The target is the UPF0102 protein Nmul_A0195 from Nitrosospira multiformis: MTLRLKGNQAERYAEAFLAGHRLVLVQRNYRCRFGEIDLIMRDGETLVFVEVRMRTNRNFGDAGSSITLSKQRKVVRAARHYLLSLRTEPCCRFDAVLLSGNEGRDIEWIRNAFDVNYS

The starting binder is a nanobody, numbered sequentially along its chain: QLQLVESGGGLVQAGGSMRLSCAASGTISGYAMGWHRQAPGKQRELVARIYEDDTYYDDSVKGRFTISRDNTKNTVYLQMNSLKVEDTAVYYCAARDWESITNLPGSEAYWGQGTQVTVSS

Modelled complex:
């Protein structure tokens, strides 16, 4: 029986997975008027904005198209709003964590999942 | 290479107002433009930043300072009202390329030479 994870549970699994790869949590569920960011992590000096997605195995083949250009633009705008307040401006990237399978234990981590040169 | 030139600094009485300008040598479209200040013996601190229509202000200046930009003149302004002695500092204009977030290392900002603001009691 495949359980559907709640959004909070999926984000906690993704956070734990990324922490196992030495990323450090900065903030969960950042929200502003332009959008929201599921996780903000730090990978050394790099600030990582993470989109967490739940998928079925059927949706696995849609990974490249499952984050619409509209959603990507909202995430980038939210990230820029977050950066406005930082005293230092780190290198940044956008990652995706896709969870699938029983209990969300099949995890795919896609580094640099967004093209940030388009707005 | 983007060059930034600040102007508008000087001496002003507490409670007064002053407007700083930062003229850029080229287009500022796609840049996050900011004002930083450094008081004697202190570290440089962010005062305000603008990207497109989005703004940020340090808590110490909220409600008193306004950052704005004119992309047709490649100029950024800082309107400073209700000035306090604590606002005394050298004010620096900065530009950072935000067209790609992945190109925002701290060391790749362009800086102006600074303009002195002195607030007397």
């Amino acid at each position: 029986m495949t359980l559907r994870l709640k959004g909070n549970q999926a984000e906690r699994y993704a956070e734990a997975f990324l922490a196992g790869h030495r990323l450090v949590l900065v903030q969960r569920n950042y929200r502003c008027r332009f959008g929201e960011i599921d996780l903000i992590m730090r990978d050394g000096e790099t600030l990582v904005f993470v989109e967490v997605r739940m998928r079925t195995n059927r949706n696995f083949g849609d990974a490249g198209s499952s984050i619409t250009l509209s959603k990507q633009r909202k995430v980038v705008r939210a990230a820029r709003h977050y950066l406005l307040s930082l005293r230092t401006e780190p290198c940044c990237r956008f990652d995706a964590v896709l969870l699938s399978g029983n209990e969300g234990r099949d995890i795919e981590w896609i580094r640099n999942a967004f093209d940030v040169n388009y707005s | 290479q983007l060059q930034l030139v600040e102007s508008g600094g000087g001496l002003v009485q507490a409670g007064g107002s002053m407007r700083l300008s930062c003229a850029a040598s080229g287009t500022i479209s796609g840049y996050a433009m900011g004002w930083h200040r450094q008081a004697p013996g202190k570290q440089r601190e962010l005062v305000a930043r603008i990207y497109e229509d989005d703004t940020y202000y340090d808590d110490s200046v909220k409600g008193r300072f306004t950052i704005s930009r004119d992309n047709t003149k490649n100029t950024v302004y800082l309107q400073m009202n209700s000035l306090k002695v604590e606002d005394t500092a050298v004010y620096y204009c900065a530009a950072r390329d935000w067209e790609s977030i992945t190109n925002l290392p701290g060391s790749e900002a362009y800086w102006g030479q600074g303009t002195q603001v002195t607030v007397s009691s």

All structures and effects on binding are computational predictions, plausible estimates rather than measurements.

Consider first Trp98→Asp with Glu99→Asn, in the binder's CDR3. Predicted affinity is lowered relative to the template, meaning the best design so far, here the starting one. Trp98 lies against target Leu83, Leu84 and Glu89, and both original residues hydrogen-bond through their backbones to target Arg80. The variant cannot be placed reliably, perhaps because a small acid covers the leucines poorly and repels the glutamate.

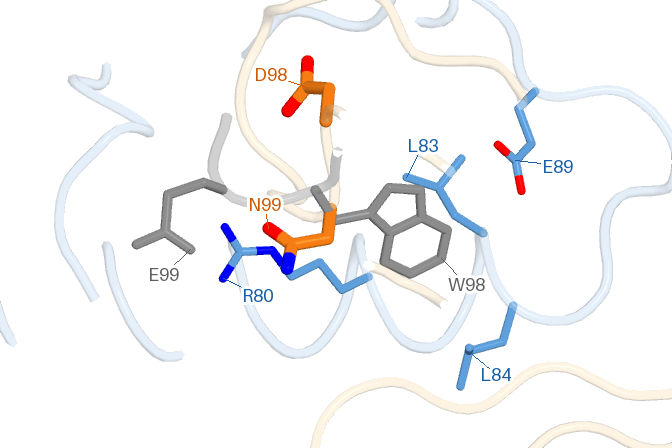
Trp98→Asp and Glu99→Asn overlaid on the template's pose, with old side chains gray, new ones orange, and target Arg80, Leu83, Leu84 and Glu89 blue. Dashes in these pictures mark polar contacts in a single prediction; the description keeps to bonds found in a majority of the models.

Under Tyr56→Phe, in CDR2, predicted binding is essentially unaffected. Either ring rests on target Leu84 and Ser85, which suggests that the hydroxyl contributes little. The template keeps its tyrosine.

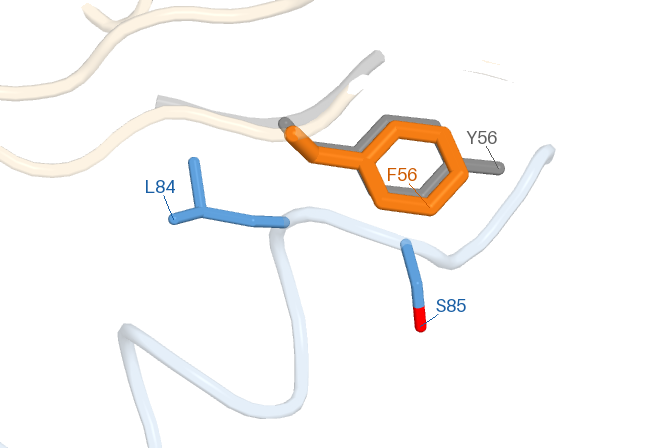
Tyr56→Phe beside target Leu84 and Ser85.

Carrying Ser100→Asn in CDR3, the binder is greatly improved in predicted binding and becomes the template. Serine hydrogen-bonds to target Asn117, whereas asparagine only grazes it. The benefit seems to arise further along the loop, where binder Thr102 gains a backbone-to-backbone hydrogen bond with Cys92 in a target strand, and binder Pro105 meets target Glu89.

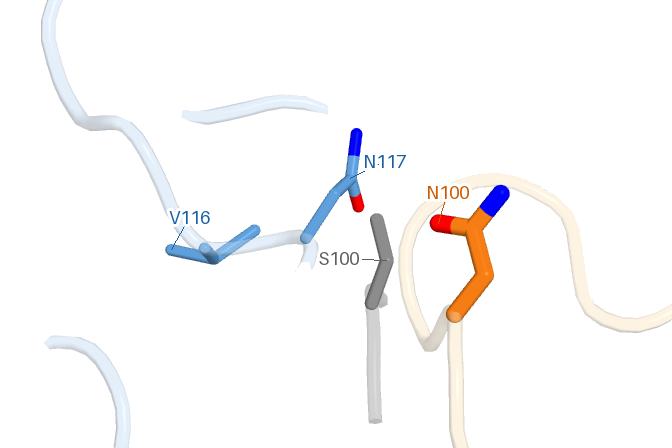
Ser100→Asn beside target Val116 and Asn117.

Consider Asp53→Glu in CDR2 with Ala109→Glu in CDR3. Modelled affinity is neither appreciably raised nor lowered, and neither substitution is kept. Both acids at position 53 form a salt bridge with target Arg77. Binder Ala109 has no stable contact, while its replacement brings a like charge near target Glu89, and binder Arg49 stops packing against that residue, at no evident net cost.

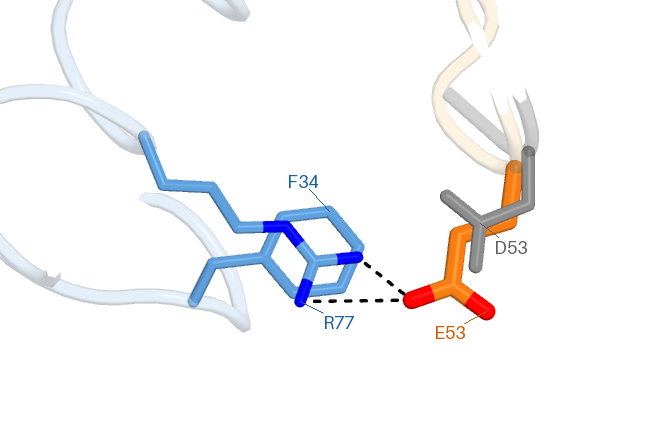
Asp53→Glu beside target Phe34 and Arg77.

Under Tyr56→Ile in CDR2 and Thr102→Met in CDR3, computed binding is much worse. Isoleucine keeps the contact with target Ser85 but loses Leu84. Methionine reaches among target Ala79, Arg80, Leu83, Cys92 and Phe94, but the backbone bond to Cys92 disappears. Either loss could outweigh the added nonpolar contact.

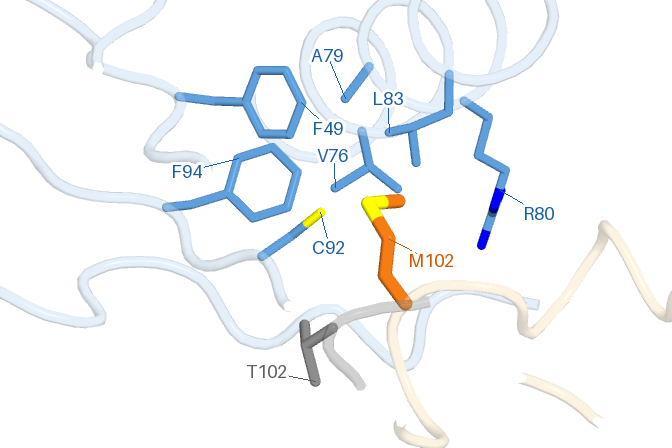
Thr102→Met among target Ala79, Arg80, Leu83, Cys92 and Phe94.

Carrying Arg49→Leu in CDR2 and Arg96→His in CDR3, the binder is severely impaired in predicted binding. In the template, Arg49 donates hydrogen bonds to the backbone of target Leu83, Leu84 and Leu86, where a helix ends, and binder Arg96 forms a salt bridge with target Glu89. Leucine has no side-chain donor and histidine is mostly uncharged, which may explain why no dependable pose emerges.

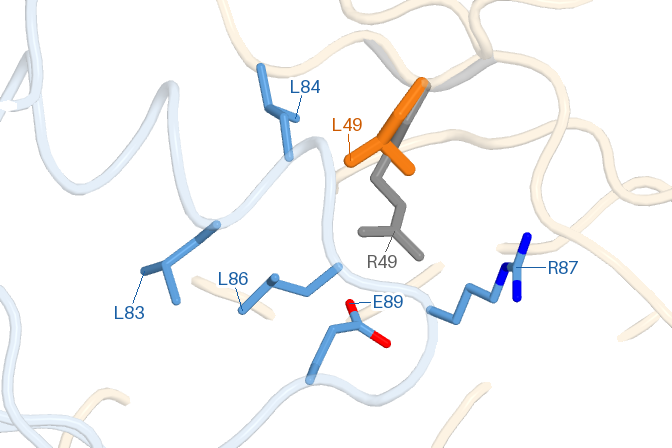
Arg49→Leu overlaid on the template's pose, near target Leu83, Leu84, Leu86 and Glu89.

Consider Arg49→Ser with Tyr51→Arg, both in CDR2. Expected affinity is sharply lowered, and the binder's placement becomes uncertain. Serine is probably too short to reach the target backbone as arginine does. Binder Tyr51 lies against target Arg80, so its substitution also exchanges a ring for a potentially repulsive charge.

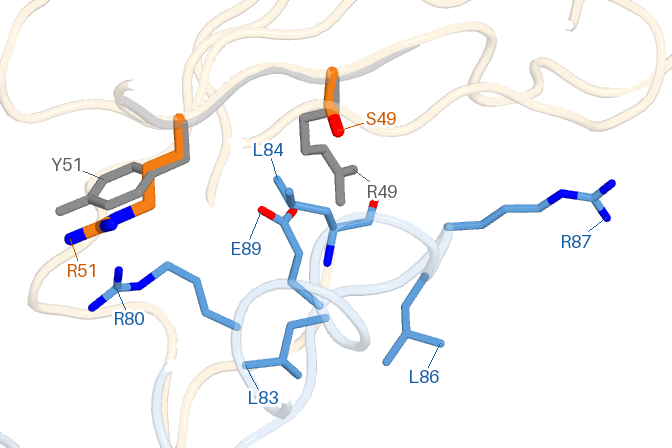
Arg49→Ser and Tyr51→Arg overlaid on the template's pose, near target Arg80, Leu83, Leu84 and Leu86.

Under Arg49→Tyr alone, predicted binding is much worse. No trustworthy pose is found, and this step isolates the position. The end of a helix exposes carbonyl oxygens that suit arginine's positive, branched hydrogen-bond donor, and a rigid ring with a single hydroxyl is presumably a poor replacement.

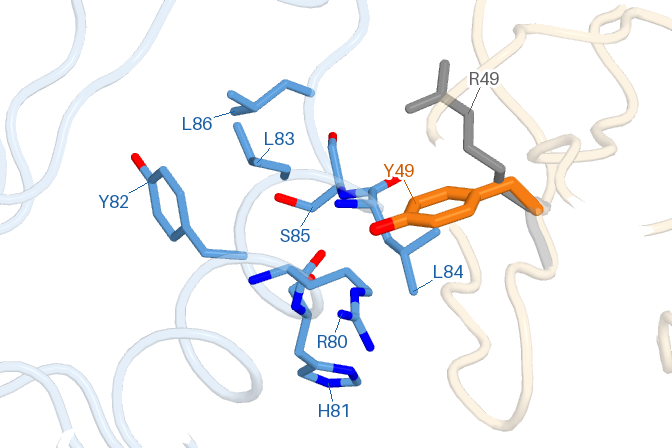
Arg49→Tyr overlaid on the template's pose, with target residues Arg80 through Leu86.

Carrying Arg49→Ile, the binder is again heavily impaired in modelled binding, with no well-defined complex. Isoleucine might in principle sit against target Leu84, but it cannot supply arginine's hydrogen bonds. Nonpolar contact alone appears insufficient here.

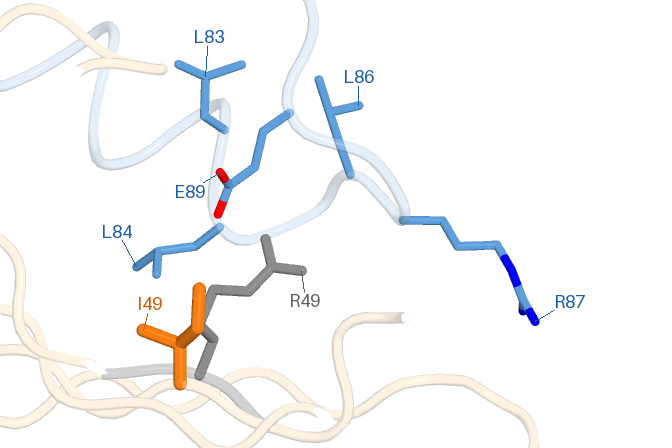
Arg49→Ile near target Leu83, Leu84, Leu86 and Glu89.

Consider Asn100→Phe in CDR3. Predicted affinity falls far below the template's. The ring lies against target Val116 and Asn117, where asparagine makes scant contact, but binder Thr102 loses its backbone bond to target Cys92 and binder Pro105 leaves target Glu89. These are the contacts that arrived with asparagine, suggesting that position 100 matters mainly for how the loop sits.

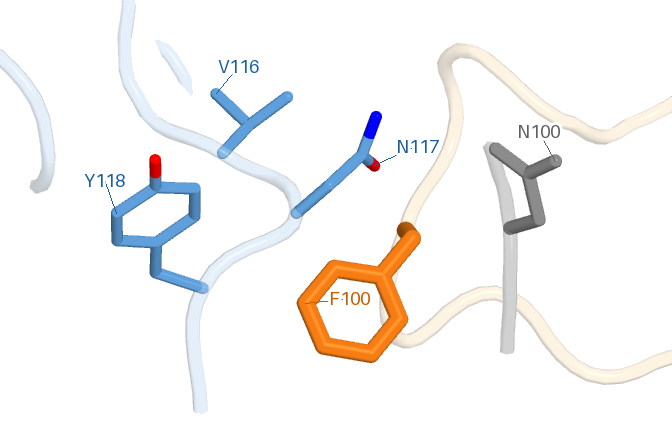
Asn100→Phe beside target Val116, Asn117 and Tyr118.

Under Glu99→Arg in CDR3, computed binding is about the same, and the template stands. The glutamate has no persistent partner in this template, and arginine merely brushes target Val116. So peripheral a position apparently tolerates charge reversal, although binder Arg49 loses its packing against target Glu89.

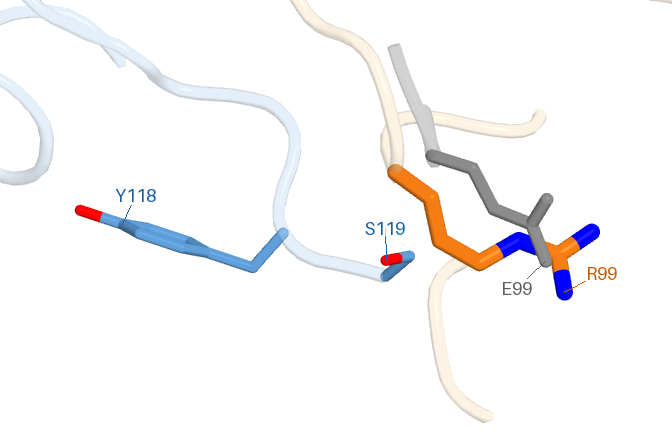
Glu99→Arg near target Tyr118 and Ser119.

Carrying Asp54→Pro in CDR2 and Ile101→Val in CDR3, the binder is greatly impaired in expected binding. Proline gives up the aspartate's contacts with target Phe34 and Leu84. Isoleucine sits against target Leu83 and Phe94, whereas the shorter valine only skims target Arg80 and Tyr118. The binder shifts, its Tyr51 moving from target Arg80 to Phe34 and Leu84, and either substitution could be responsible.

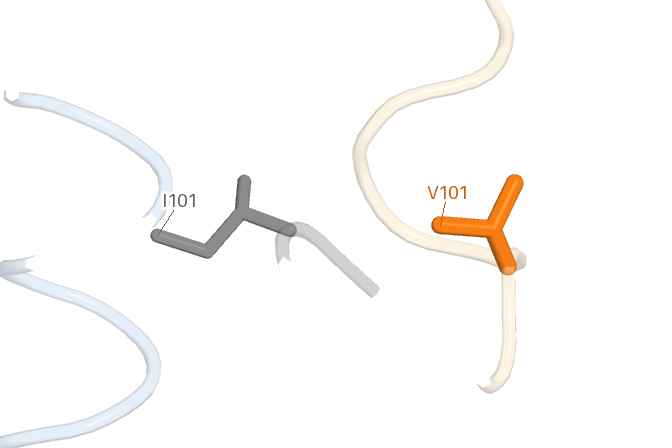
Ile101→Val with the template overlaid on the variant's pose and no target residue near enough to draw.

Consider Thr102→Phe with Pro105→Gly, both in CDR3. Predicted affinity is lowered. Phenylalanine contacts a broad, largely nonpolar target patch including Val76, Ala79, Leu83, Phe94 and Val116, but the backbone bond to target Cys92 is lost. Glycine forfeits the proline's contacts with target Glu89, Pro90 and Cys91 and probably loosens the loop. The added packing does not seem to repay these losses.

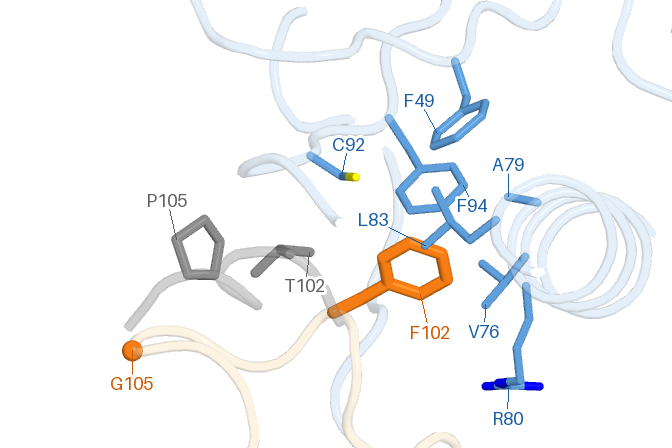
Thr102→Phe and Pro105→Gly, with target Val76, Ala79, Leu83, Cys92 and Phe94.

Under Arg49→Met in CDR2 and Glu99→Met in CDR3, modelled binding is far worse, and the pose is unresolved. Methionine approaches arginine in length but lacks its charge and its donors for the target backbone. Since binder position 99 has no lasting contact and tolerates arginine, the loss of Arg49 is the likelier cause.

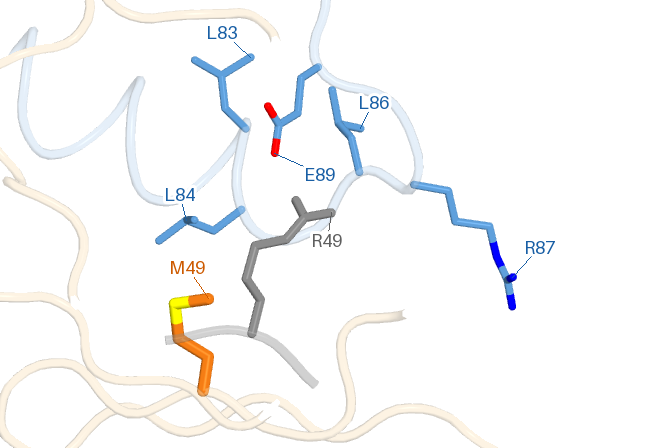
Arg49→Met near target Leu83, Leu84, Leu86 and Glu89.

Carrying Tyr56→Arg in CDR2 and Thr102→Asp in CDR3, the binder is strongly impaired in predicted binding and finds no convincing placement. The first substitution removes the ring from target Leu84 and Ser85. The second puts an acid at the position that pairs with target Cys92, beside a nonpolar patch. Burying either charge could be costly.

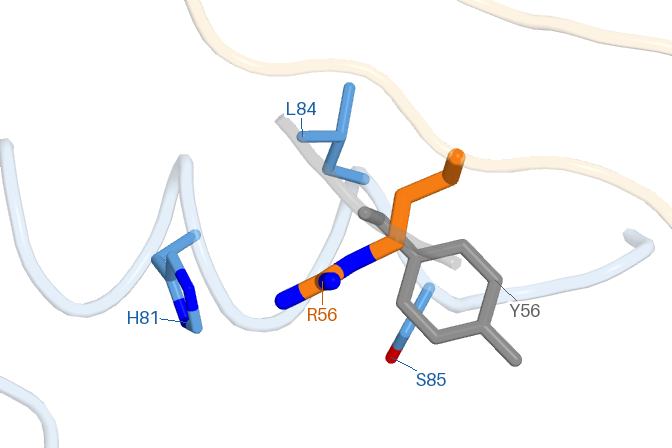
Tyr56→Arg near target His81, Leu84 and Ser85.

Consider Asp97→Asn with Glu108→Arg, both in CDR3. Predicted affinity is raised, and both substitutions enter the template. Neither position touches the target consistently before or after, and binder Ile101 even loses contact with target Phe94, so the contacts do not explain the gain. The loop's reduced negative charge might contribute, but neither substitution can be credited alone.

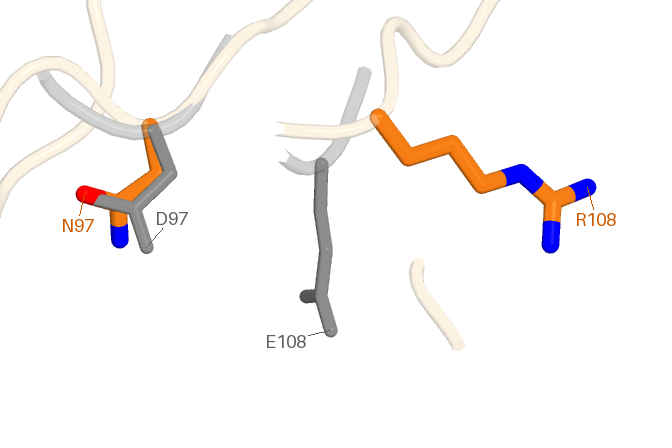
Asp97→Asn and Glu108→Arg, with no target residue near enough to draw.

Under Asn100→Arg, expected binding is much worse. Asparagine has no stable target contact in this template, while arginine lies against target Tyr118. Binder Trp98 and Glu99 regain backbone bonds to target Arg80, but binder Thr102 loses its bond to target Cys92, and binder Arg49 its salt bridge to target Glu89. Like phenylalanine, arginine seems to draw the loop back toward its starting arrangement.

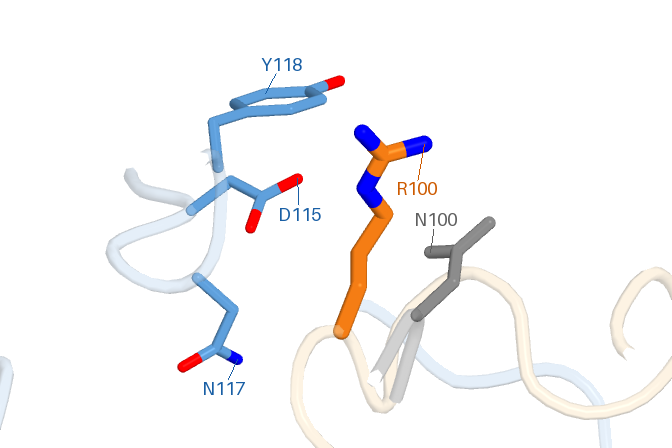
Asn100→Arg near target Asp115, Asn117 and Tyr118.

Carrying Asp53→Glu in CDR2 and Trp98→Arg in CDR3, the binder is severely impaired in computed binding and cannot be positioned with confidence. Glutamate at 53 preserved the salt bridge to target Arg77 in an earlier step, so suspicion falls on position 98. There tryptophan covers target Arg80, Leu83 and Leu84 and hydrogen-bonds to target Glu89. Arginine could pair with that acid but lacks the broad nonpolar face.

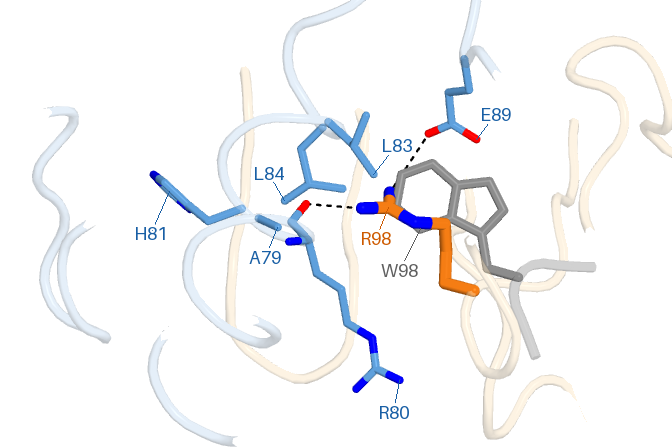
Trp98→Arg near target Arg80, Leu83, Leu84 and Glu89.

Consider Tyr51→Trp in CDR2 with Thr102→Met in CDR3. Predicted affinity is lowered. The larger ring still rests on target Arg80. Methionine this time keeps the backbone bond to target Cys92, adding target Arg93 and Val116 to threonine's contacts with Cys92 and Phe94. However, binder Asp53 loses its salt bridge to target Arg77, possibly because the nearby tryptophan disturbs CDR2, though the two substitutions are not separated.

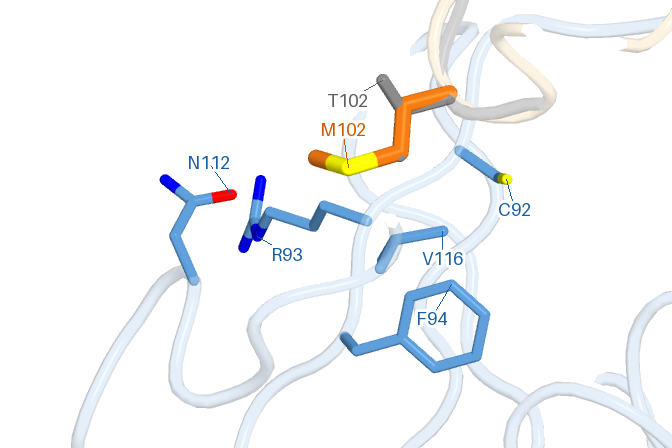
Thr102→Met near target Cys92, Arg93, Phe94 and Val116.

The best design overall carries Asp97→Asn, Ser100→Asn and Glu108→Arg, and is predicted to bind far better than the starting nanobody: QLQLVESGGGLVQAGGSMRLSCAASGTISGYAMGWHRQAPGKQRELVARIYEDDTYYDDSVKGRFTISRDNTKNTVYLQMNSLKVEDTAVYYCAARNWENITNLPGSRAYWGQGTQVTVSS

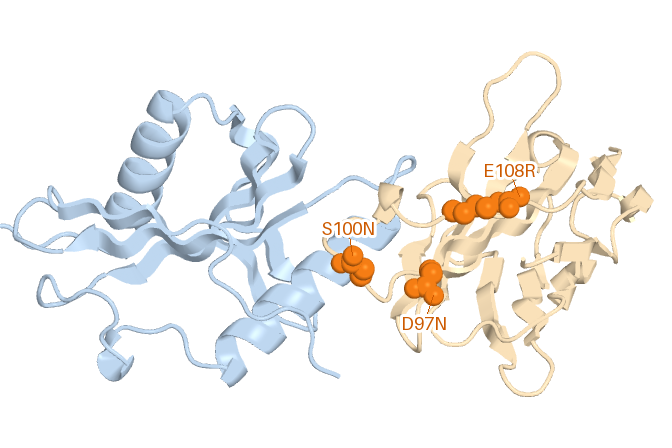
The final complex, with the target pale blue, the binder pale orange, and the side chains from Asp97→Asn, Ser100→Asn and Glu108→Arg as orange spheres.

The predictions favor a binder that engages both the target helix spanning Arg77 to Ser85 and the loop and strand that follow. The clearest preference is for arginine at binder position 49, donating hydrogen bonds to the backbone at the helix end. Along the helix, the favored binder has tryptophan at 98, tyrosine at 51 and either tyrosine or phenylalanine at 56. Polar contacts flank these rings: an acid at 53 faces target Arg77, aspartate at 54 meets target His81, and arginine at 96 pairs with target Glu89.

In CDR3, the predictions favor a loop that lets binder Thr102 pair its backbone with target Cys92, while binder Ile101 and Pro105 supply nonpolar contact. Asparagine at 100 appears to support this arrangement, and asparagine at 97 with arginine at 108 is favored as a pair. Apart from positions 49, 56 and 100, these preferences rest on combined substitutions and are less certain. The predictions disfavor replacing binder Arg49, placing a large side chain at 100, and the combinations that put charges at 56, 98 or 102. They also caution against accepting extra packing at the expense of an existing backbone bond or salt bridge.